Swapping residues in a nanobody against a RusA endonuclease

The target is a RusA family crossover junction endodeoxyribonuclease from the Bacillus cereus group.

Target sequence: MVRHFVVPGRAQAKQRPRLYRGVAYTPQATKDYEAKMRNEYVEAYENEDPLQGDLTVTVRVYFNKKNHGDLDNYVKTLDGLNKVAWVDDKQIKEIHAFLVIDKTVEERMEITISPLQ

Starting nanobody, numbered sequentially along the chain: QVQLVESGGGLVQAGGSLRLSCAASRRKVVILEIAWFRQAPGKEREFVAKIAVALGTTTYGDSVKGRFTISRDKGKNTVYLQMDSLKPEDTAVYYCAADTNNDSSTDAKDYDYWGQGTQVTVSS

Modelled complex:
């Protein structure tokens, strides 16, 4: 059982909390992106239960400029699907992640969730 | 946007039962957990129970554990609170609330969306 969906727009890296001018640098941008990801997933699979069993997740992050962050920080946004797309993050046994830089692409994140094979 | 509508409150004798309903509707916002809180006259709002909408995992406040059961109807986006063995001290306005920010909390401050409340009165 394979599930595939797209999060349109420039991906937001999951960042560590920081102080900036006496104000904690909020993870709000991270929370907003994870909420956007959940909404896109639910729009595609609204009537489907969270996936059971061991999973492989493939992530492709598309940028049209070289000014992107580190790939692993985009992968961490998958935490937003915990308890929605799958029961527990421990189900994820493999992650295949790719940065795609191409001046002609629409910036987006593509996510494919598959049974572990 | 999230809208929550409670129903099922009323007057019941001690030892009796009531079933509250929380009908949820959403637009562009995923509801992660729904909780029940209650507030008795002259008291602070108290956590009663919560349920993870997708998983069905439940958590109960100590004062209601073993007597109240929270459940969901996946087909109708409705959460229920079955209240058994009711006591006069359960008399309160009962509110449902939604967590949309993955806070997984029993603190009322962490819930941004609230219903109007429904009165439950348990007579001696």
């Amino acid at each position: 059982m394979v599930r595939h969906f797209v999060v349109p727009g420039r991906a937001q890296a999951k960042q560590r909390p920081r102080l900036y001018r006496g104000v904690a640098y909020t993870p709000q941008a991270t929370k907003d992106y994870e909420a956007k990801m959940r909404n896109e997933y639910v729009e595609a699979y609204e009537n489907e239960d969270p996936l059971q069993g061991d999973l492989t997740v493939t992530v492709r992050v598309y940028f049209n400029k070289k000014n992107h962050g580190d790939l692993d920080n985009y992968v961490k946004t998958l935490d937003g699907l915990n308890k929605v797309a799958w029961v527990d993050d421990k189900q994820i046994k493999e992650i295949h992640a790719f940065l795609v830089i191409d001046k002609t692409v629409e910036e987006r994140m593509e996510i494919t969730i598959s049974p572990l094979q | 946007q999230v809208q929550l509508v409670e129903s099922g409150g009323g007057l019941v004798q001690a030892g009796g039962s009531l079933r509250l309903s929380c009908a949820a509707s959403r637009r562009k916002v995923v509801i992660l957990e729904i909780a029940w809180f209650r507030q008795a006259p002259g008291k602070e709002r108290e956590f009663v129970a919560k349920i993870a909408v997708a998983l069905g995992t439940t958590t109960y406040g100590d004062s209601v554990k073993g007597r109240f059961t929270i459940s969901r109807d996946k087909g109708k986006n409705t959460v229920y609170l079955q209240m058994d063995s009711l006591k006069p001290e359960d008399t309160a306005v009962y509110y449902c609330a939604a967590d949309t920010n993955n806070d997984s909390s029993t603190d009322a401050k962490d819930y941004d969306y609230w219903g109007q409340g429904t009165q439950v009165t348990v007579s001696s």

All structures and outcomes here come from computational prediction, not from measurement.

1. What does S104D do in the binder's CDR3? Predicted binding is about the same, so the starting design remains the incumbent. Ser104 has no stable contact with the target, and the aspartate only grazes target Lys83. Opposite charges can attract, but apparently gain little from so marginal an encounter.

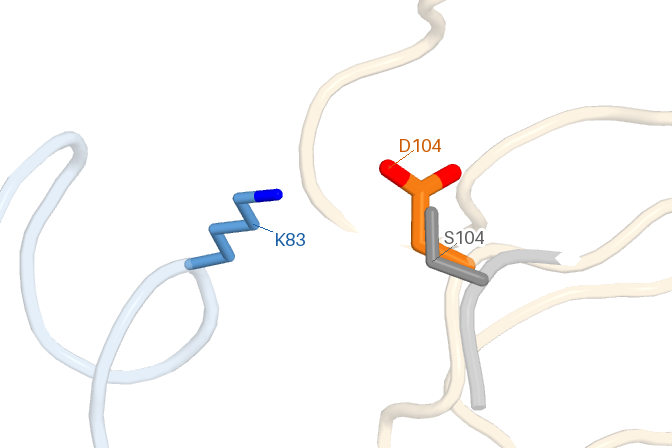
S104D is shown beside target Lys83, with the old side chain gray, the new one orange and the target blue. The close-ups each come from a single predicted structure, whose polar contacts are dashed; some don't hold up in repeat predictions, and the text doesn't count them.

2. How does A54G, in CDR2, fare? This design is predicted to bind worse and is dropped. Ala54 lightly touches target Pro50, Lys83 and Val84, whereas the glycine version cannot be placed reliably on the target. Losing the methyl group may loosen the loop, though such faint contacts explain little.

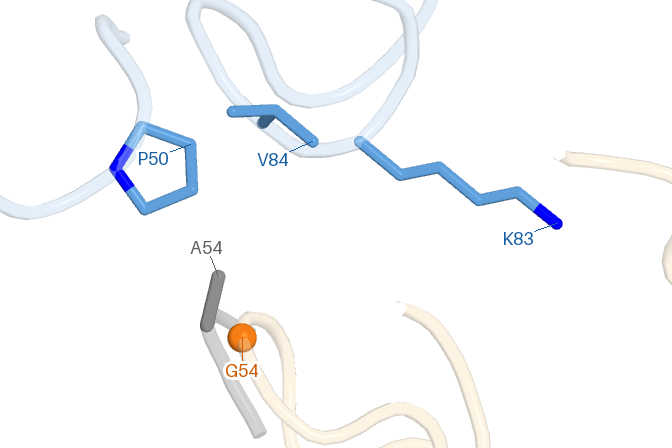
A54G is shown with target Pro50, Lys83 and Val84.

3. What happens when L32F in CDR1 is paired with L55E in CDR2? The pair is predicted to bind worse, and the incumbent stays. Leu32 rests against target Arg38, and Leu55 against target Pro50, Lys83 and Val87; after the swaps, the binding geometry is uncertain. The bulkier ring or the new charge in a largely nonpolar contact could be responsible, but their effects cannot be separated.

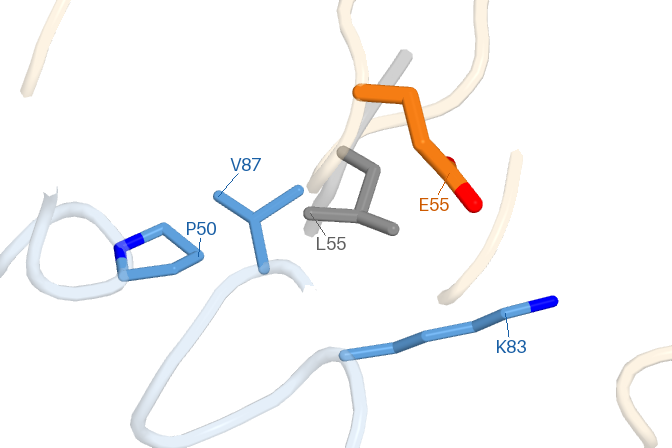
L55E is shown with target Pro50, Lys83 and Val87.

4. What about R26V and K28S together in CDR1? Predicted binding is worse, so neither is kept. Arg26 skims target Asn39 and Val42, and Lys28 skims Asn39. With two shorter, uncharged side chains, no dependable complex emerges. The slight original contacts do not explain why, or which swap matters.

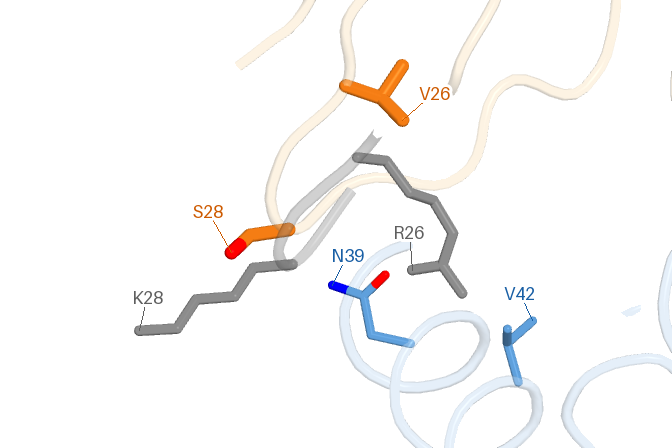
R26V and K28S are shown with target Asn39 and Val42.

5. How does L55F compare with the incumbent? It is predicted to bind worse and is set aside. Leucine's packing against target Pro50, Lys83 and Val87 gives way to an uncertain placement of the binder. Phenylalanine is also hydrophobic, which suggests that size or shape matters here.

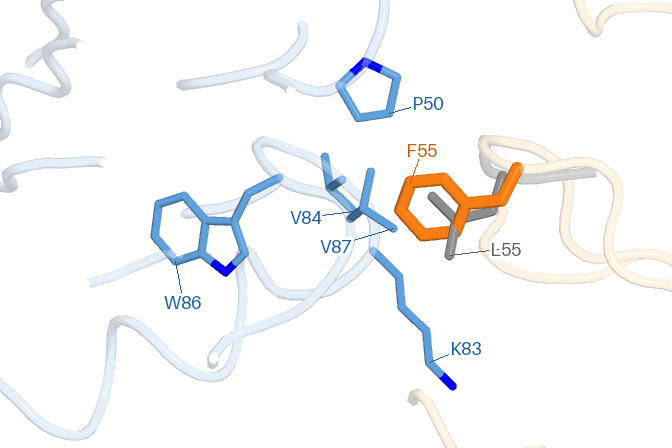
L55F is shown with target Pro50, Lys83, Val84, Trp86 and Val87.

6. What does L55P do at the same position? The proline design is predicted to bind worse, so leucine stays. No convincing arrangement replaces the contacts with target Pro50, Lys83 and Val87. Proline restricts the backbone and lacks an amide hydrogen, either of which might disturb CDR2.

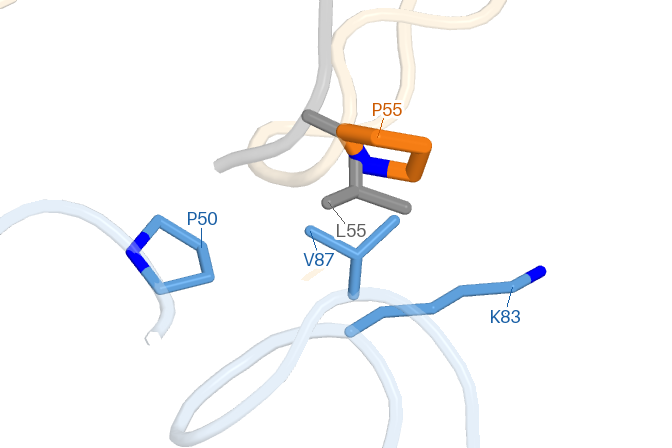
L55P is shown with target Pro50, Lys83 and Val87.

7. Where does L55Q leave the binder? It is predicted to bind worse than the incumbent and is discarded. Its position on the target becomes unclear. Glutamine's polar amide may be a poor substitute for leucine against target Pro50, Val87 and the hydrocarbon stem of Lys83.

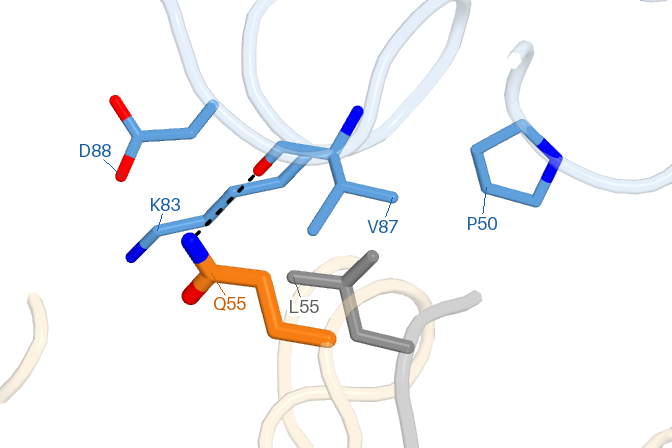
L55Q is shown with target Pro50, Lys83, Val87 and Asp88.

8. What comes of L32V in CDR1? This design is predicted to bind better and becomes the incumbent. Leucine packs only against target Arg38, while valine also meets Lys83 and Val84. Elsewhere in the binder, Glu33 gains a salt bridge to target Lys83, Ala54 settles against Pro50, and Asn102 hydrogen-bonds to the backbone of Asn82. The shorter side chain may let all three loops sit closer to the target.

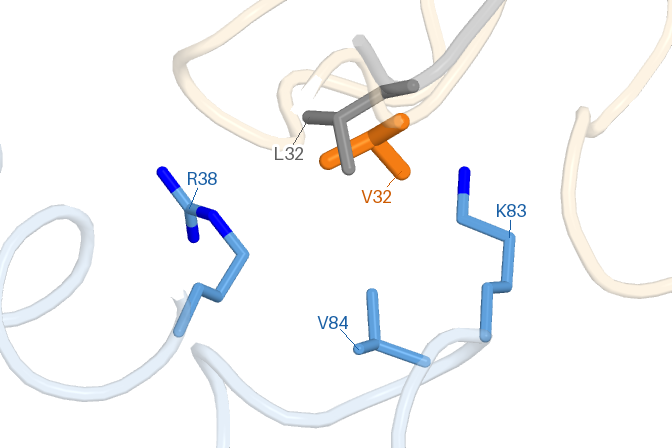
L32V is shown with target Arg38, Lys83 and Val84.

9. How does adding A54R in CDR2 turn out? Predicted binding is better, and the swap joins L32V in the incumbent. Alanine lies against target Pro50. Arginine keeps that contact, packs against Val84, and hydrogen-bonds to the target backbone at Tyr45, Glu46, Glu48 and Val84. Its long side chain ends in several donors suited to carbonyl oxygens, which probably outweighs the loss of packing between binder Val32 and target Arg38.

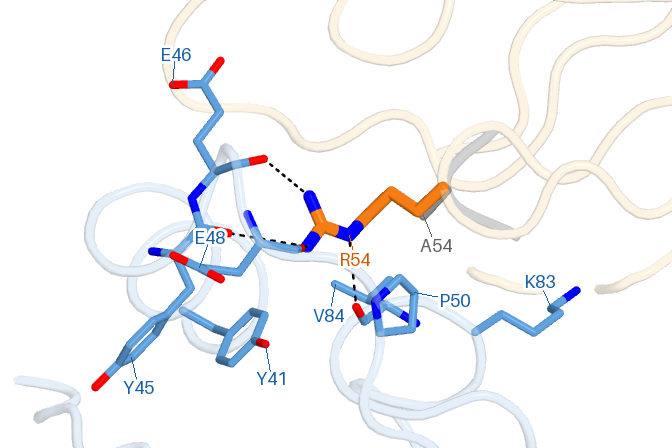
A54R is shown with target Tyr41, Tyr45, Glu46, Glu48, Pro50, Lys83 and Val84.

10. What is the effect of K28G in CDR1? The prediction is essentially unchanged, and the incumbent keeps its lysine. Lys28 only brushes target Asn39, while glycine makes a backbone hydrogen bond to it. The lysine side chain seems to contribute little.

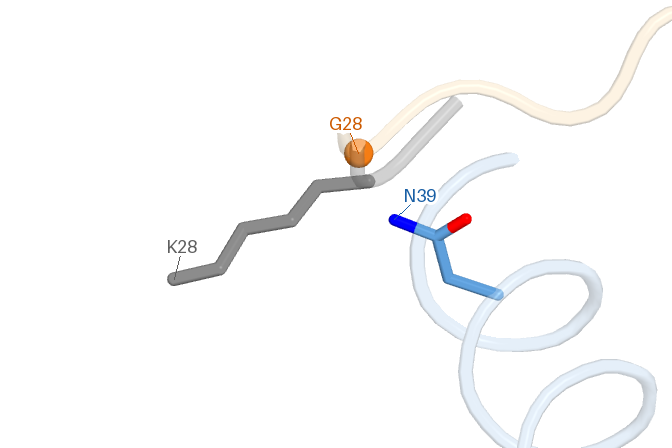
K28G is shown with target Asn39.

11. How does the binder respond to V32G? It is predicted to bind far worse, so valine is retained. Val32 nestles against target Lys83 and Val84, but glycine holds no lasting contact. Target Lys83 also loses its salt bridge with binder Glu33 and its hydrogen bonds with binder Asn102 and Ser104. A compact hydrophobic side chain here appears to support the surrounding polar network, with leucine perhaps too large and glycine too small.

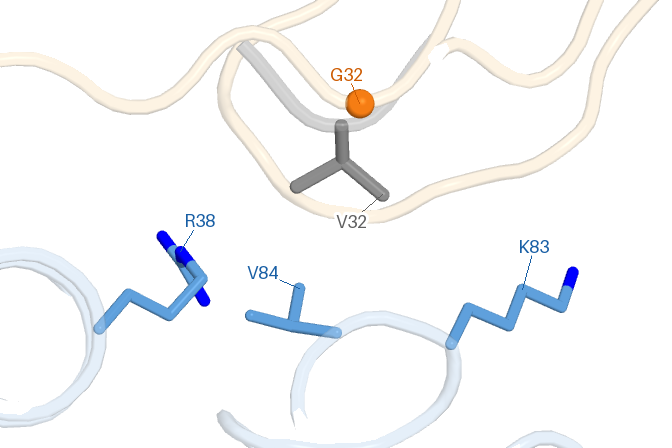
V32G is shown with target Arg38, Lys83 and Val84.

12. What follows from R54K in CDR2? The lysine design is predicted to bind worse and is not kept. It preserves the positive charge and the packing against target Pro50, but of arginine's bonds to the target backbone, only the one to Glu46 survives. Packing against Val84 also goes, although binder Val32 regains target Arg38. Arginine's broad, flat tip probably spans acceptors that a single amino group cannot.

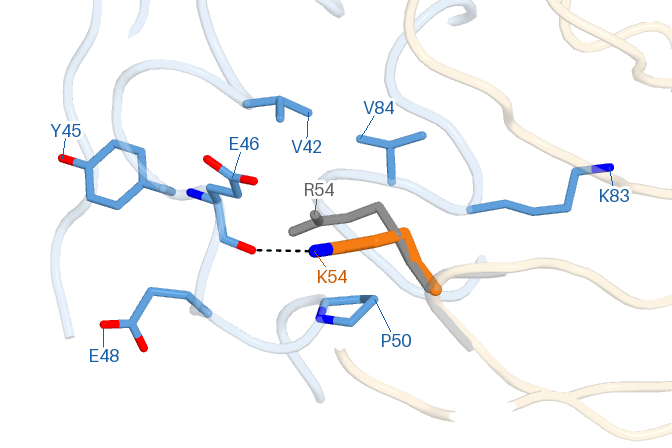
R54K is shown with target Val42, Tyr45, Glu46, Glu48, Pro50, Lys83 and Val84.

13. How does S104Q in CDR3 compare? Binding is predicted to be worse, leaving the incumbent in place. By now Ser104 hydrogen-bonds to target Lys83; glutamine instead bonds to Asn82 and leans on Lys83. That lysine loses its packing with binder Val32 and its hydrogen bond with binder Asn102, so the longer side chain may be crowding the network.

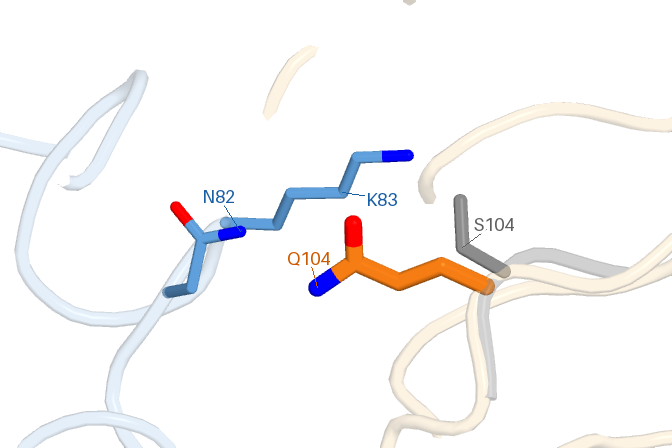
S104Q is shown with target Asn82 and Lys83.

14. What happens when L55A in CDR2 is combined with S104D in CDR3? The combination is predicted to bind better, and both swaps enter the incumbent. Ala55 gives up target Pro50 but still packs against Lys83 and Val87, while Asp104 replaces serine's hydrogen bond to Lys83 with a salt bridge. Binder Glu33 and Ala52 gain packing against that lysine, and binder Val32 recovers target Arg38. A smaller residue at 55 may allow a closer fit, and the aspartate, which made little difference in the starting design, may now be better placed. Neither swap is tested alone on this incumbent, so neither can take the credit.

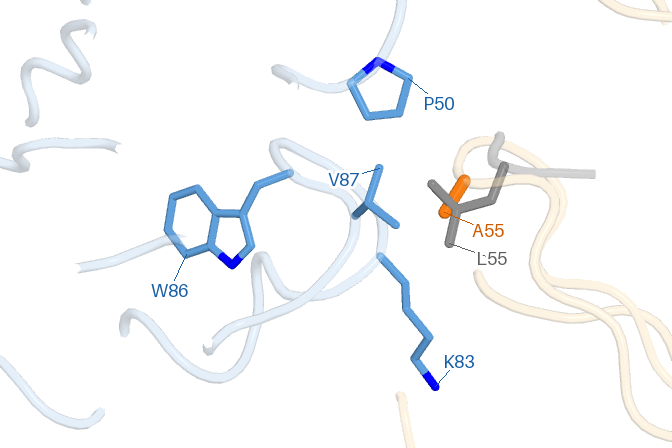
L55A is shown with target Pro50, Lys83, Trp86 and Val87.

15. What does K28N do in CDR1? Predicted binding stays level, and the swap is not adopted. Both lysine and asparagine make a backbone hydrogen bond to target Asn39. A bond from the main chain needs no particular side chain, which fits the similar result with glycine.

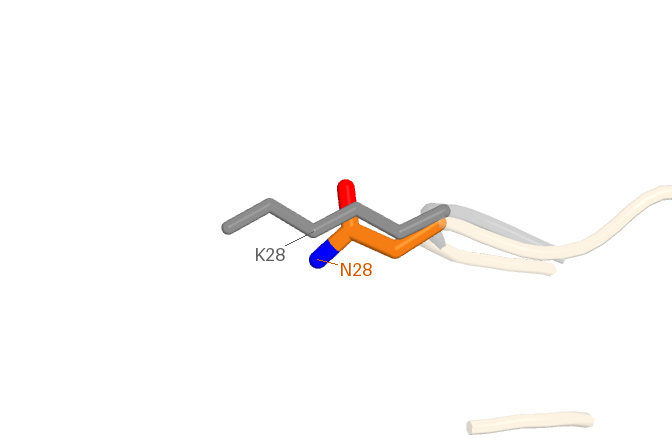
K28N is shown with no target residue close enough to draw.

16. How does V30D, also in CDR1, fare? This design is predicted to bind worse, and the incumbent stands. Val30 sits against Arg38, Asn39 and Val42 on a target helix, whereas aspartate offers only a backbone hydrogen bond to Asn39. Binder Arg26 loses its salt bridge to target Glu46, and binder Arg54 its bonds to the backbone of Tyr45 and Glu46. Nonpolar packing here likely steadies those other contacts.

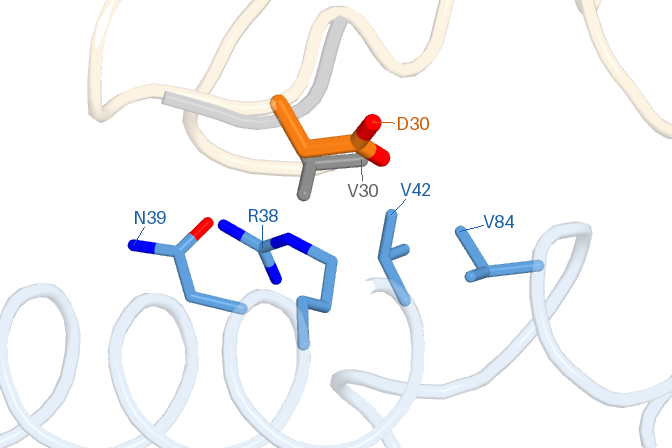
V30D is shown with target Arg38, Asn39, Val42 and Val84.

17. What results from N102H in CDR3? With histidine the nanobody is predicted to bind worse, so asparagine stays. Asn102 hydrogen-bonds to target Lys83 and to the backbone of Gly80 and Asn82. Histidine presses against Gly80 and Asn82 but keeps only the bond to Asn82, and binder Val32 and Glu33 stop packing against Lys83. The ring seems unable to match the smaller amide's bonding geometry.

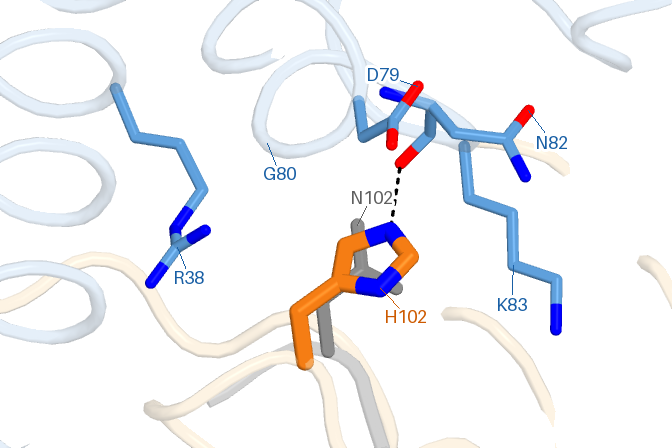
N102H is shown with target Arg38, Asp79, Gly80, Asn82 and Lys83.

The best design overall carries L32V, A54R, L55A and S104D, and is predicted to bind far better than the starting nanobody.

Final sequence: QVQLVESGGGLVQAGGSLRLSCAASRRKVVIVEIAWFRQAPGKEREFVAKIAVRAGTTTYGDSVKGRFTISRDKGKNTVYLQMDSLKPEDTAVYYCAADTNNDDSTDAKDYDYWGQGTQVTVSS

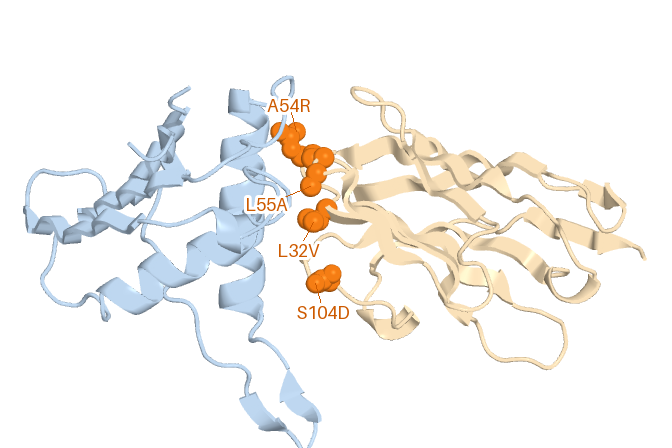
The whole final complex is shown with the target pale blue, the binder pale orange and the side chains that differ from the start as orange spheres.

What does this target want from a binder? The predictions favor surrounding target Lys83 with complementary chemistry: acidic Glu33 and Asp104 for its charge, Val32, Ala52 and Ala55 for packing, and the small amide of Asn102 for hydrogen bonds to it and the nearby backbone. They also favor arginine at binder position 54, reaching several target backbone groups, and valine at 30, against the helix bearing Arg38 and Val42. Binder Arg26 and framework Lys74 add salt bridges to target Glu46 and Asp49, respectively, though neither is tested alone. Binder position 28 tolerates glycine or asparagine.

In the binder, the predictions argue most strongly against glycine at 32, and also against aspartate at 30, glycine or lysine at 54, histidine at 102 and glutamine at 104. At 55 they favor alanine in the company of Asp104, while phenylalanine, proline and glutamine each weaken predicted binding in the starting design.